A nanobody against a Nocardia cyclase

The starting design is a 123-residue nanobody that sits against a mostly helical face of its target, a cyclase from Nocardia. Nothing here is measured in a lab: every structure and outcome is computed.

Target sequence: MTTIVHIDDTVRDYDTWKPAFDGLEQYFAEAGARNCRVARFTHNPNRVLVELDFGTVAEAEAFRDGLRKLIDLPATQILLVSHEVSILELVDDRRLTVRASS

Starting nanobody: EVQLVESGGGVVQPGGSLRLSCAASGFTISRFFLYWYRQAAGIERELIASILRNGVAIYVDSVKGRFTISRDNSENTMYLQMNSLRAEDTGLYYCTALDIDLAGIDPDSRMYWGQGTLVTVSS

Numbering is sequential along each chain, without an antibody scheme. In the binder's CDR1, F33 lies against target L24, Y27 and L70, Y35 meets target A75, and R31 makes a backbone hydrogen bond to target Y27. Framework L47 covers target P74 and A75. CDR2 spans target P19, A20, G23, I78 and L79. In CDR3, L98 rests on target L73, I100 on target K69 and L70, L102 on target Y27, F63 and G66, and A103 on target A31.

Each candidate edits the parent sequence, the best binder so far, and is compared with it. Residues belong to the binder unless marked as the target's.

Problem 1. Would discarding the F33N, R53S, V56A candidate mean missing a better binder?

Solution. No; predicted binding declines, and the parent stays. F33 covers target L24, Y27 and L70, R53 grazes target Q26, Y27 and E30, and V56 meets target P19. The candidate cannot be placed reliably, but all three side chains shrink, and polar asparagine seems a poor substitute for a ring on a greasy patch.

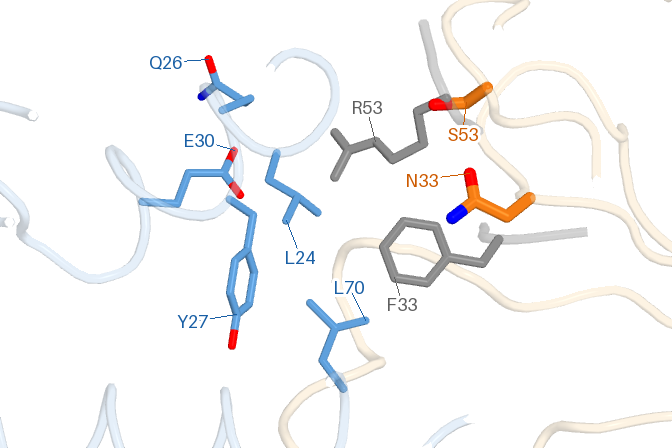
F33N and R53S beside target L24, Y27, E30 and L70, with old side chains gray, new ones orange and target residues blue. Here and below, any dashes link polar atoms that lie close in one sampled model; the discussion ignores those that don't recur across predictions.

Problem 2. Does N54D with D99N help or hurt?

Solution. It hurts predicted binding, so neither edit is kept. N54 hydrogen-bonds to the backbone of target P19 and lies on target G23, while D99 has no stable contact. The new pose is uncertain. Aspartate lacks asparagine's side-chain donor, which may cost that bond.

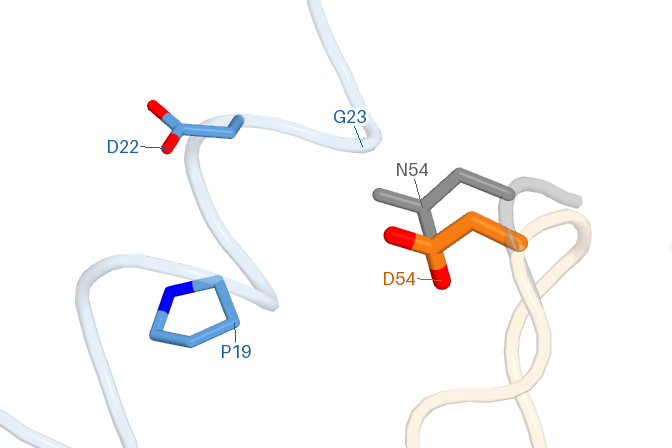
N54D near target P19, D22 and G23.

Problem 3. Is binding lower or higher after I105T and M111R?

Solution. Higher, as modelled, and both edits enter the parent sequence. Position 105 has no lasting contact before or after, and 111 only brushes target L73 either way. Both become more polar, but their contacts do not explain the gain.

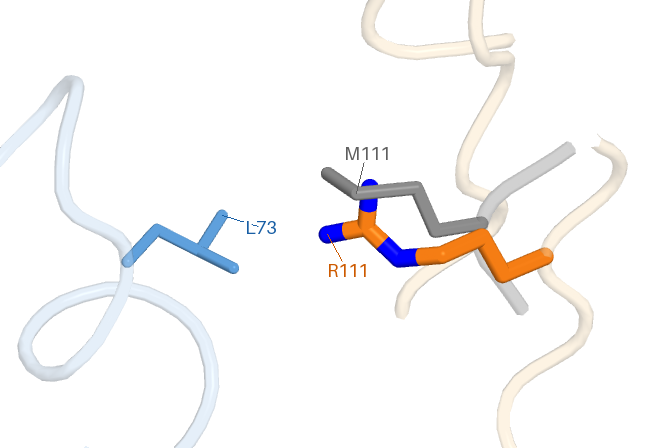
M111R near target L73.

Problem 4. Do F33Y and G104D make this a better binder?

Solution. No, a far worse one by prediction, and the parent stands. F33 sits on target L24, Y27 and L70, and G104 skims target A62; the candidate has no dependable pose. A hydroxyl may be costly to bury among leucines, and aspartate may strain a loop that relies on glycine's flexibility.

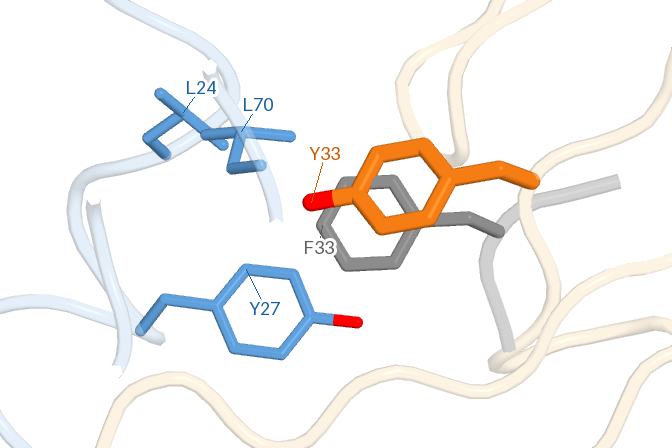
F33Y among target L24, Y27 and L70.

Problem 5. Is A57G with L98E an improvement or a regression?

Solution. A predicted regression, so the parent is unchanged. Position 57 has no steady contact in either form. L98 rests on target L73, whereas glutamate hardly reaches it. Y35 also loses target A75 and L102 loses target F63, although F33 gains target L73. A charge probably suits this nonpolar spot poorly.

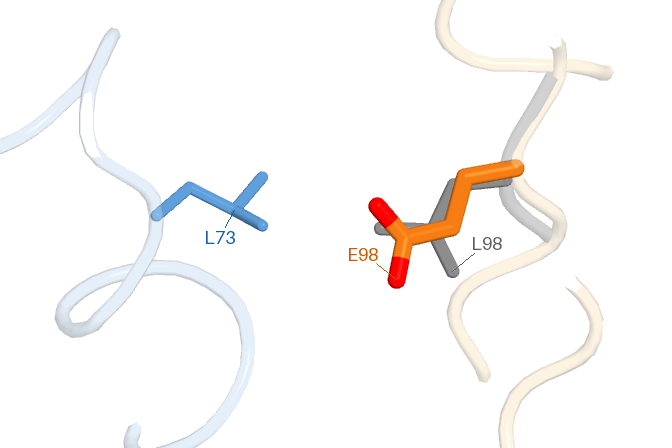
L98E beside target L73.

Problem 6. True or false: L98E with G104D changes binding very little.

Solution. False; computed binding deteriorates sharply, and both are dropped. No trustworthy pose shows what becomes of L98's packing against target L73 or G104's light touch on target A62. L98E fares less badly alongside A57G, which suggests that G104D adds damage.

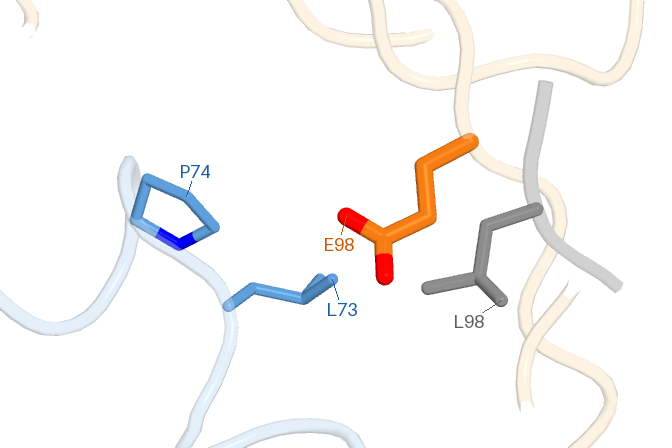
L98E near target L73 and P74.

Problem 7. Would passing over R53Y with G104R mean missing a better binder?

Solution. No; predicted binding falls steeply, and the parent stays. In this parent, R53 lies along target Y27 and forms a salt bridge with target E30. The candidate's placement is unresolved, but tyrosine cannot supply that positive charge, and arginine may crowd the space at 104 near target A62.

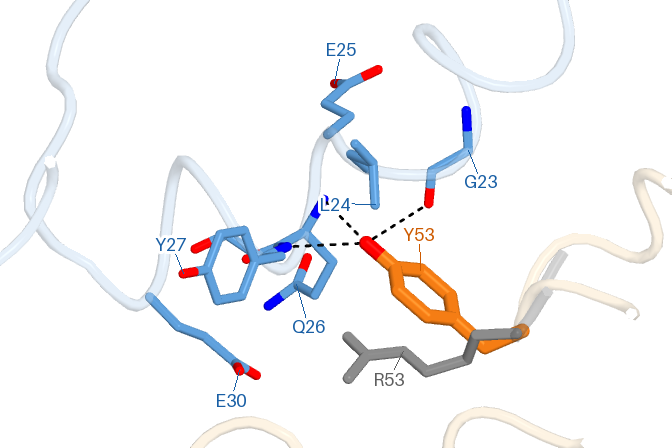
R53Y beside target Q26, Y27 and E30.

Problem 8. Do N54V, Y59V and L102M help or hurt?

Solution. They hurt predicted binding badly, and none is kept. In the parent, N54 meets target G23, Y59 grazes target I78, and L102 nestles among target Y27, F28, F63 and G66. Flexible methionine might fill that pocket less snugly, but with three edits and no reliable pose the cause stays open.

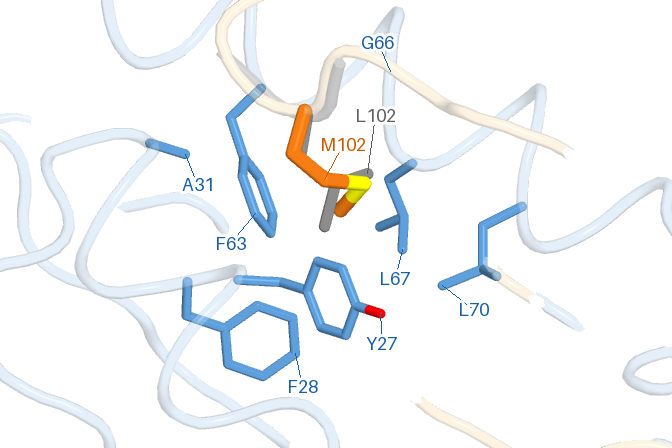
L102M among target Y27, F28, F63 and G66.

Problem 9. Is binding lower or higher after L102V and G104A?

Solution. Much lower, as computed, so the parent remains. The new contacts cannot be read with confidence. Valine may be too short for leucine's pocket between target Y27, F28, F63 and G66, and even a methyl at 104, near target A62, may disturb the loop.

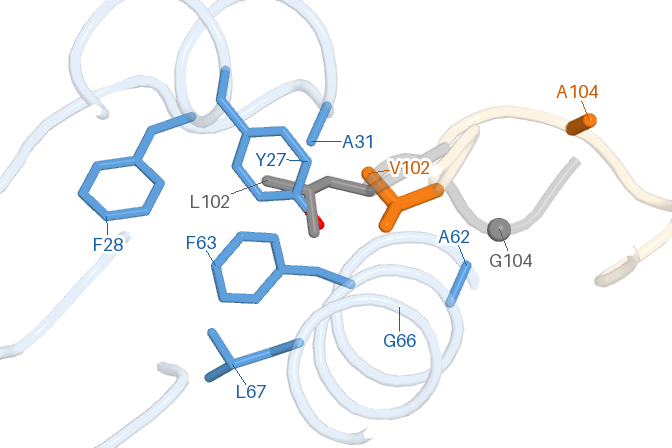
L102V and G104A near target Y27, F28, A62, F63 and G66.

Problem 10. Do L102W and A103W make this a better binder?

Solution. No, it is predicted to be worse, and is set aside. W102 keeps target Y27, F63 and G66, loses target F28, and adds target A31 and L67. W103 retains alanine's contact with target A31 and hydrogen-bonds to the backbone of target E30. The added contacts do not pay off, perhaps because two bulky rings fit awkwardly.

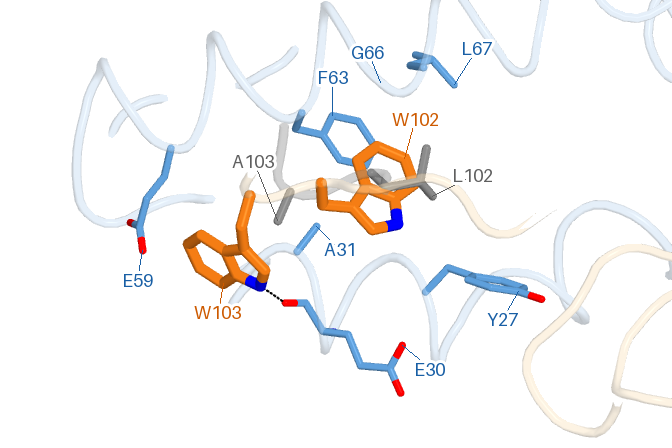
L102W and A103W near target Y27, E30, A31, F63 and L67.

Problem 11. Is the Y35H, P107A, D108P candidate an improvement or a regression?

Solution. A predicted improvement, and it becomes the parent sequence. Where Y35 rests on target A75, histidine only brushes target L73 and A75. Position 107 loses a faint touch on target K69, and 108 has no stable contact either way. The contacts do not explain the gain; moving the proline may favor a useful CDR3 shape.

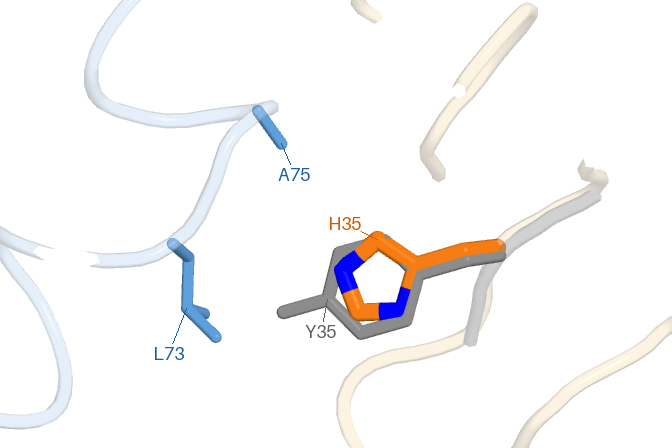
Y35H beside target L73 and A75.

Problem 12. True or false: F33Y, I100V and S109P together change binding very little.

Solution. False; modelled binding deteriorates, and the parent holds. Y33 keeps target L70 but trades target L24 and Y27 for L73. I100 spans target K69, L70 and L73, of which valine keeps only L70. Position 109 still grazes target K69. T105 gains a backbone hydrogen bond to that lysine, while A103 loses target A31. Thinner hydrophobic packing plausibly explains the decline.

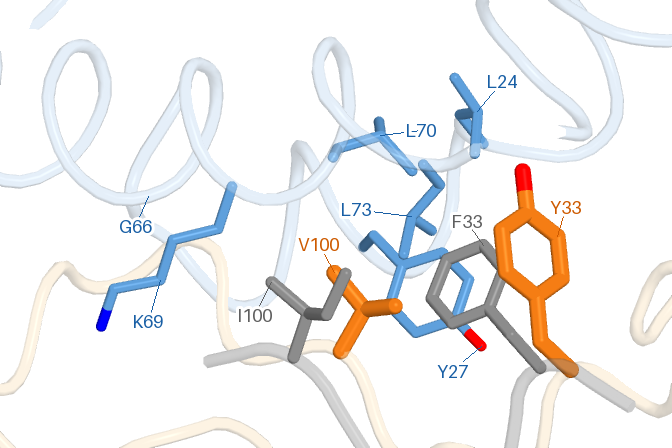
F33Y and I100V near target L24, Y27, K69, L70 and L73.

Problem 13. Would discarding F32L with H35Y mean missing a better binder?

Solution. No; expected binding declines, so F32 and H35 stay. Either residue at 32 only skims target Y27. Tyrosine turns histidine's light contacts into packing against target A75, and I58 gains target A20, so the contacts do not account for the loss. F32 may support CDR1, or tyrosine may suit position 35 less well.

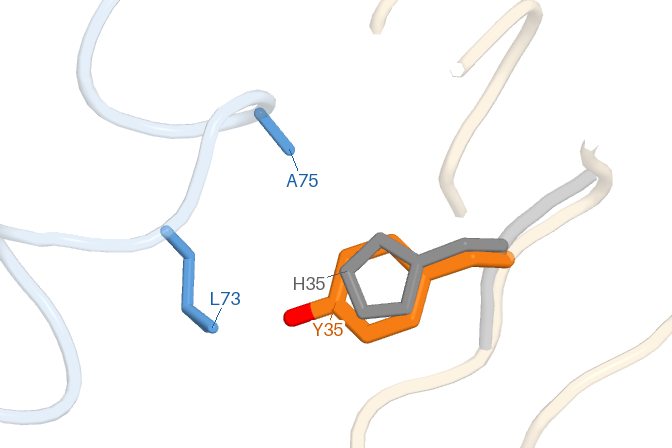
H35Y beside target L73 and A75.

Problem 14. Does H35F with S109P help or hurt?

Solution. It helps predicted binding, and both edits join the parent sequence. F35 settles against target L73 and A75, which histidine only brushes, and P109 firms up serine's slight contact with target K69. N54 regains its hydrogen bond to the backbone of target P19. A wholly nonpolar ring probably suits this patch, and proline may steady the loop, though neither edit is tested alone.

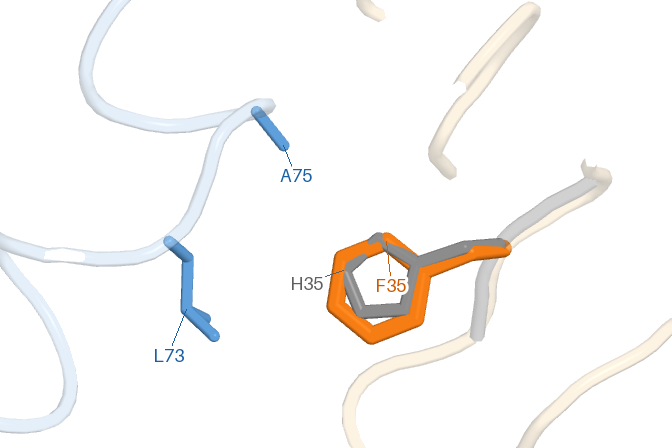
H35F beside target L73 and A75.

Problem 15. Is binding lower or higher after F33Y, F35Y and I100V?

Solution. Far lower by prediction, and the parent is retained. Y33 exchanges target L24, Y27 and L70 for L73, Y35 trades target L73 for P74, and V100 loses target L70. The binder shifts: R31 and R53 lose their holds on target Y27 and L47 leaves target A75, while L47 and V60 reach target I78 and D101 makes a backbone hydrogen bond to target K69. These gains apparently cannot replace the central packing.

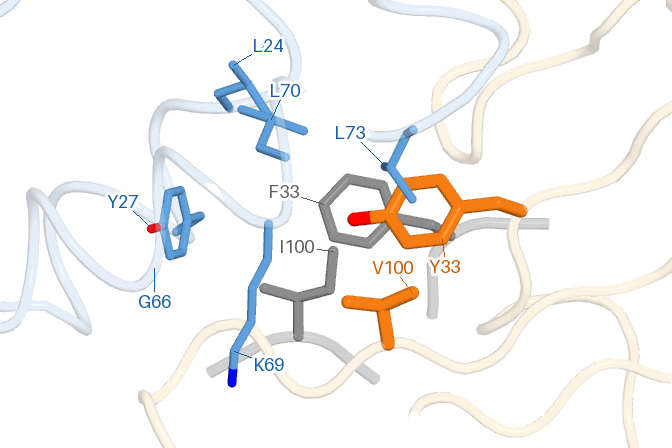
I100V and F33Y near target L24, Y27, K69, L70 and L73.

Problem 16. Do F33N, T105I and P109S make this a better binder?

Solution. No, a much worse one as modelled, and none is kept. The binder adopts a different pose. N33 holds none of phenylalanine's contacts, S109 leaves target K69, and I105 meets target T76 in place of T105's backbone hydrogen bond to target K69. Losing both the ring and the grip on that lysine may unseat the binder.

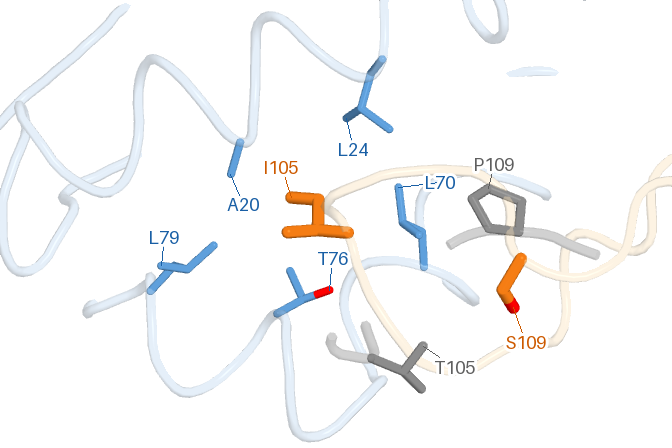
T105I and P109S, with the old binder laid onto the new pose, and target A20, L24, L70, T76 and L79.

Problem 17. Is the F33Y, L52T, G104D candidate an improvement or a regression?

Solution. A large predicted regression, so the parent stays. Y33 keeps only target L70, T52 loosens leucine's contact with target A20, and D104 grazes target K69 instead of A62 and G66. R53 gains a hydrogen bond to target Y27 and T105 reaches target A62, but the salt bridge to target E30 breaks and L102 loses target F28 and F63. The edits seem to disturb the neighboring pocket as well as their own sites.

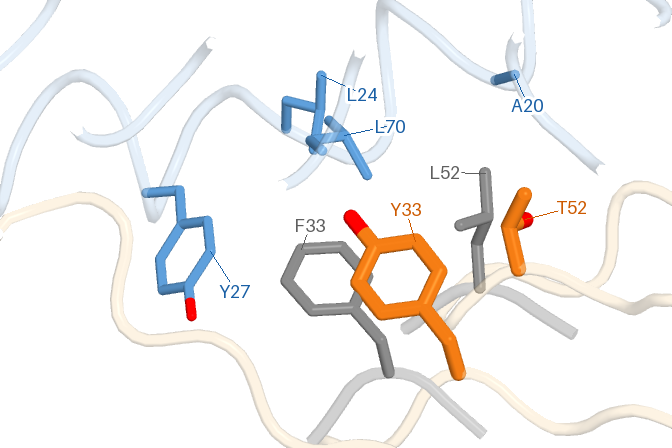
F33Y and L52T near target A20, L24, Y27 and L70.

The best design overall is candidate 14, which differs from the start by Y35F, I105T, P107A, D108P, S109P and M111R. It is predicted to bind far better than the starting design, and its modelled interface is moderately confident.

Final nanobody: EVQLVESGGGVVQPGGSLRLSCAASGFTISRFFLFWYRQAAGIERELIASILRNGVAIYVDSVKGRFTISRDNSENTMYLQMNSLRAEDTGLYYCTALDIDLAGTDAPPRRYWGQGTLVTVSS

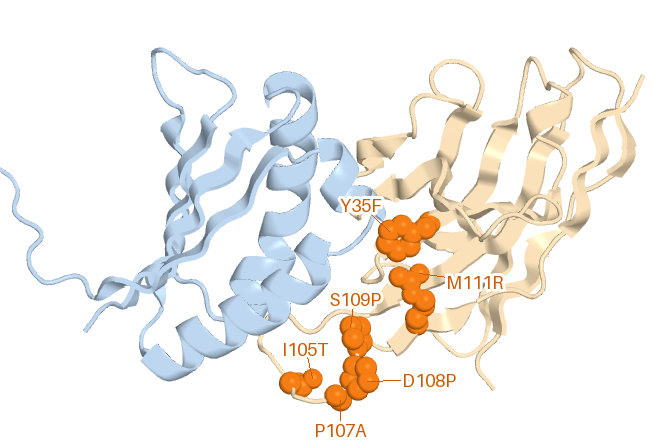
The final complex, with the target pale blue, the binder pale orange and side chains that differ from the start as orange spheres.

The predictions favor a closely fitted hydrophobic center: phenylalanine at 33 against target L24, Y27 and L70, phenylalanine at 35 against target L73 and A75, leucine at 98 and isoleucine at 100 around target L73, and leucine at 102 among target Y27, F28, F63 and G66. Around it, they favor arginine at 53 opposite target E30, a hydrogen-bond donor at 54 for the backbone of target P19, and a CDR3 that keeps G104 and holds target K69 through P109 and backbone hydrogen bonds from T105 and A107.

They disfavor polar groups at 33, a negative charge at 54 or 98, a shorter side chain at 100, a reshaped one at 102, and every replacement tried for G104. Since the edits always come in combination, these preferences are inferences, best supported at 33 and 104, where the losses recur with different partners.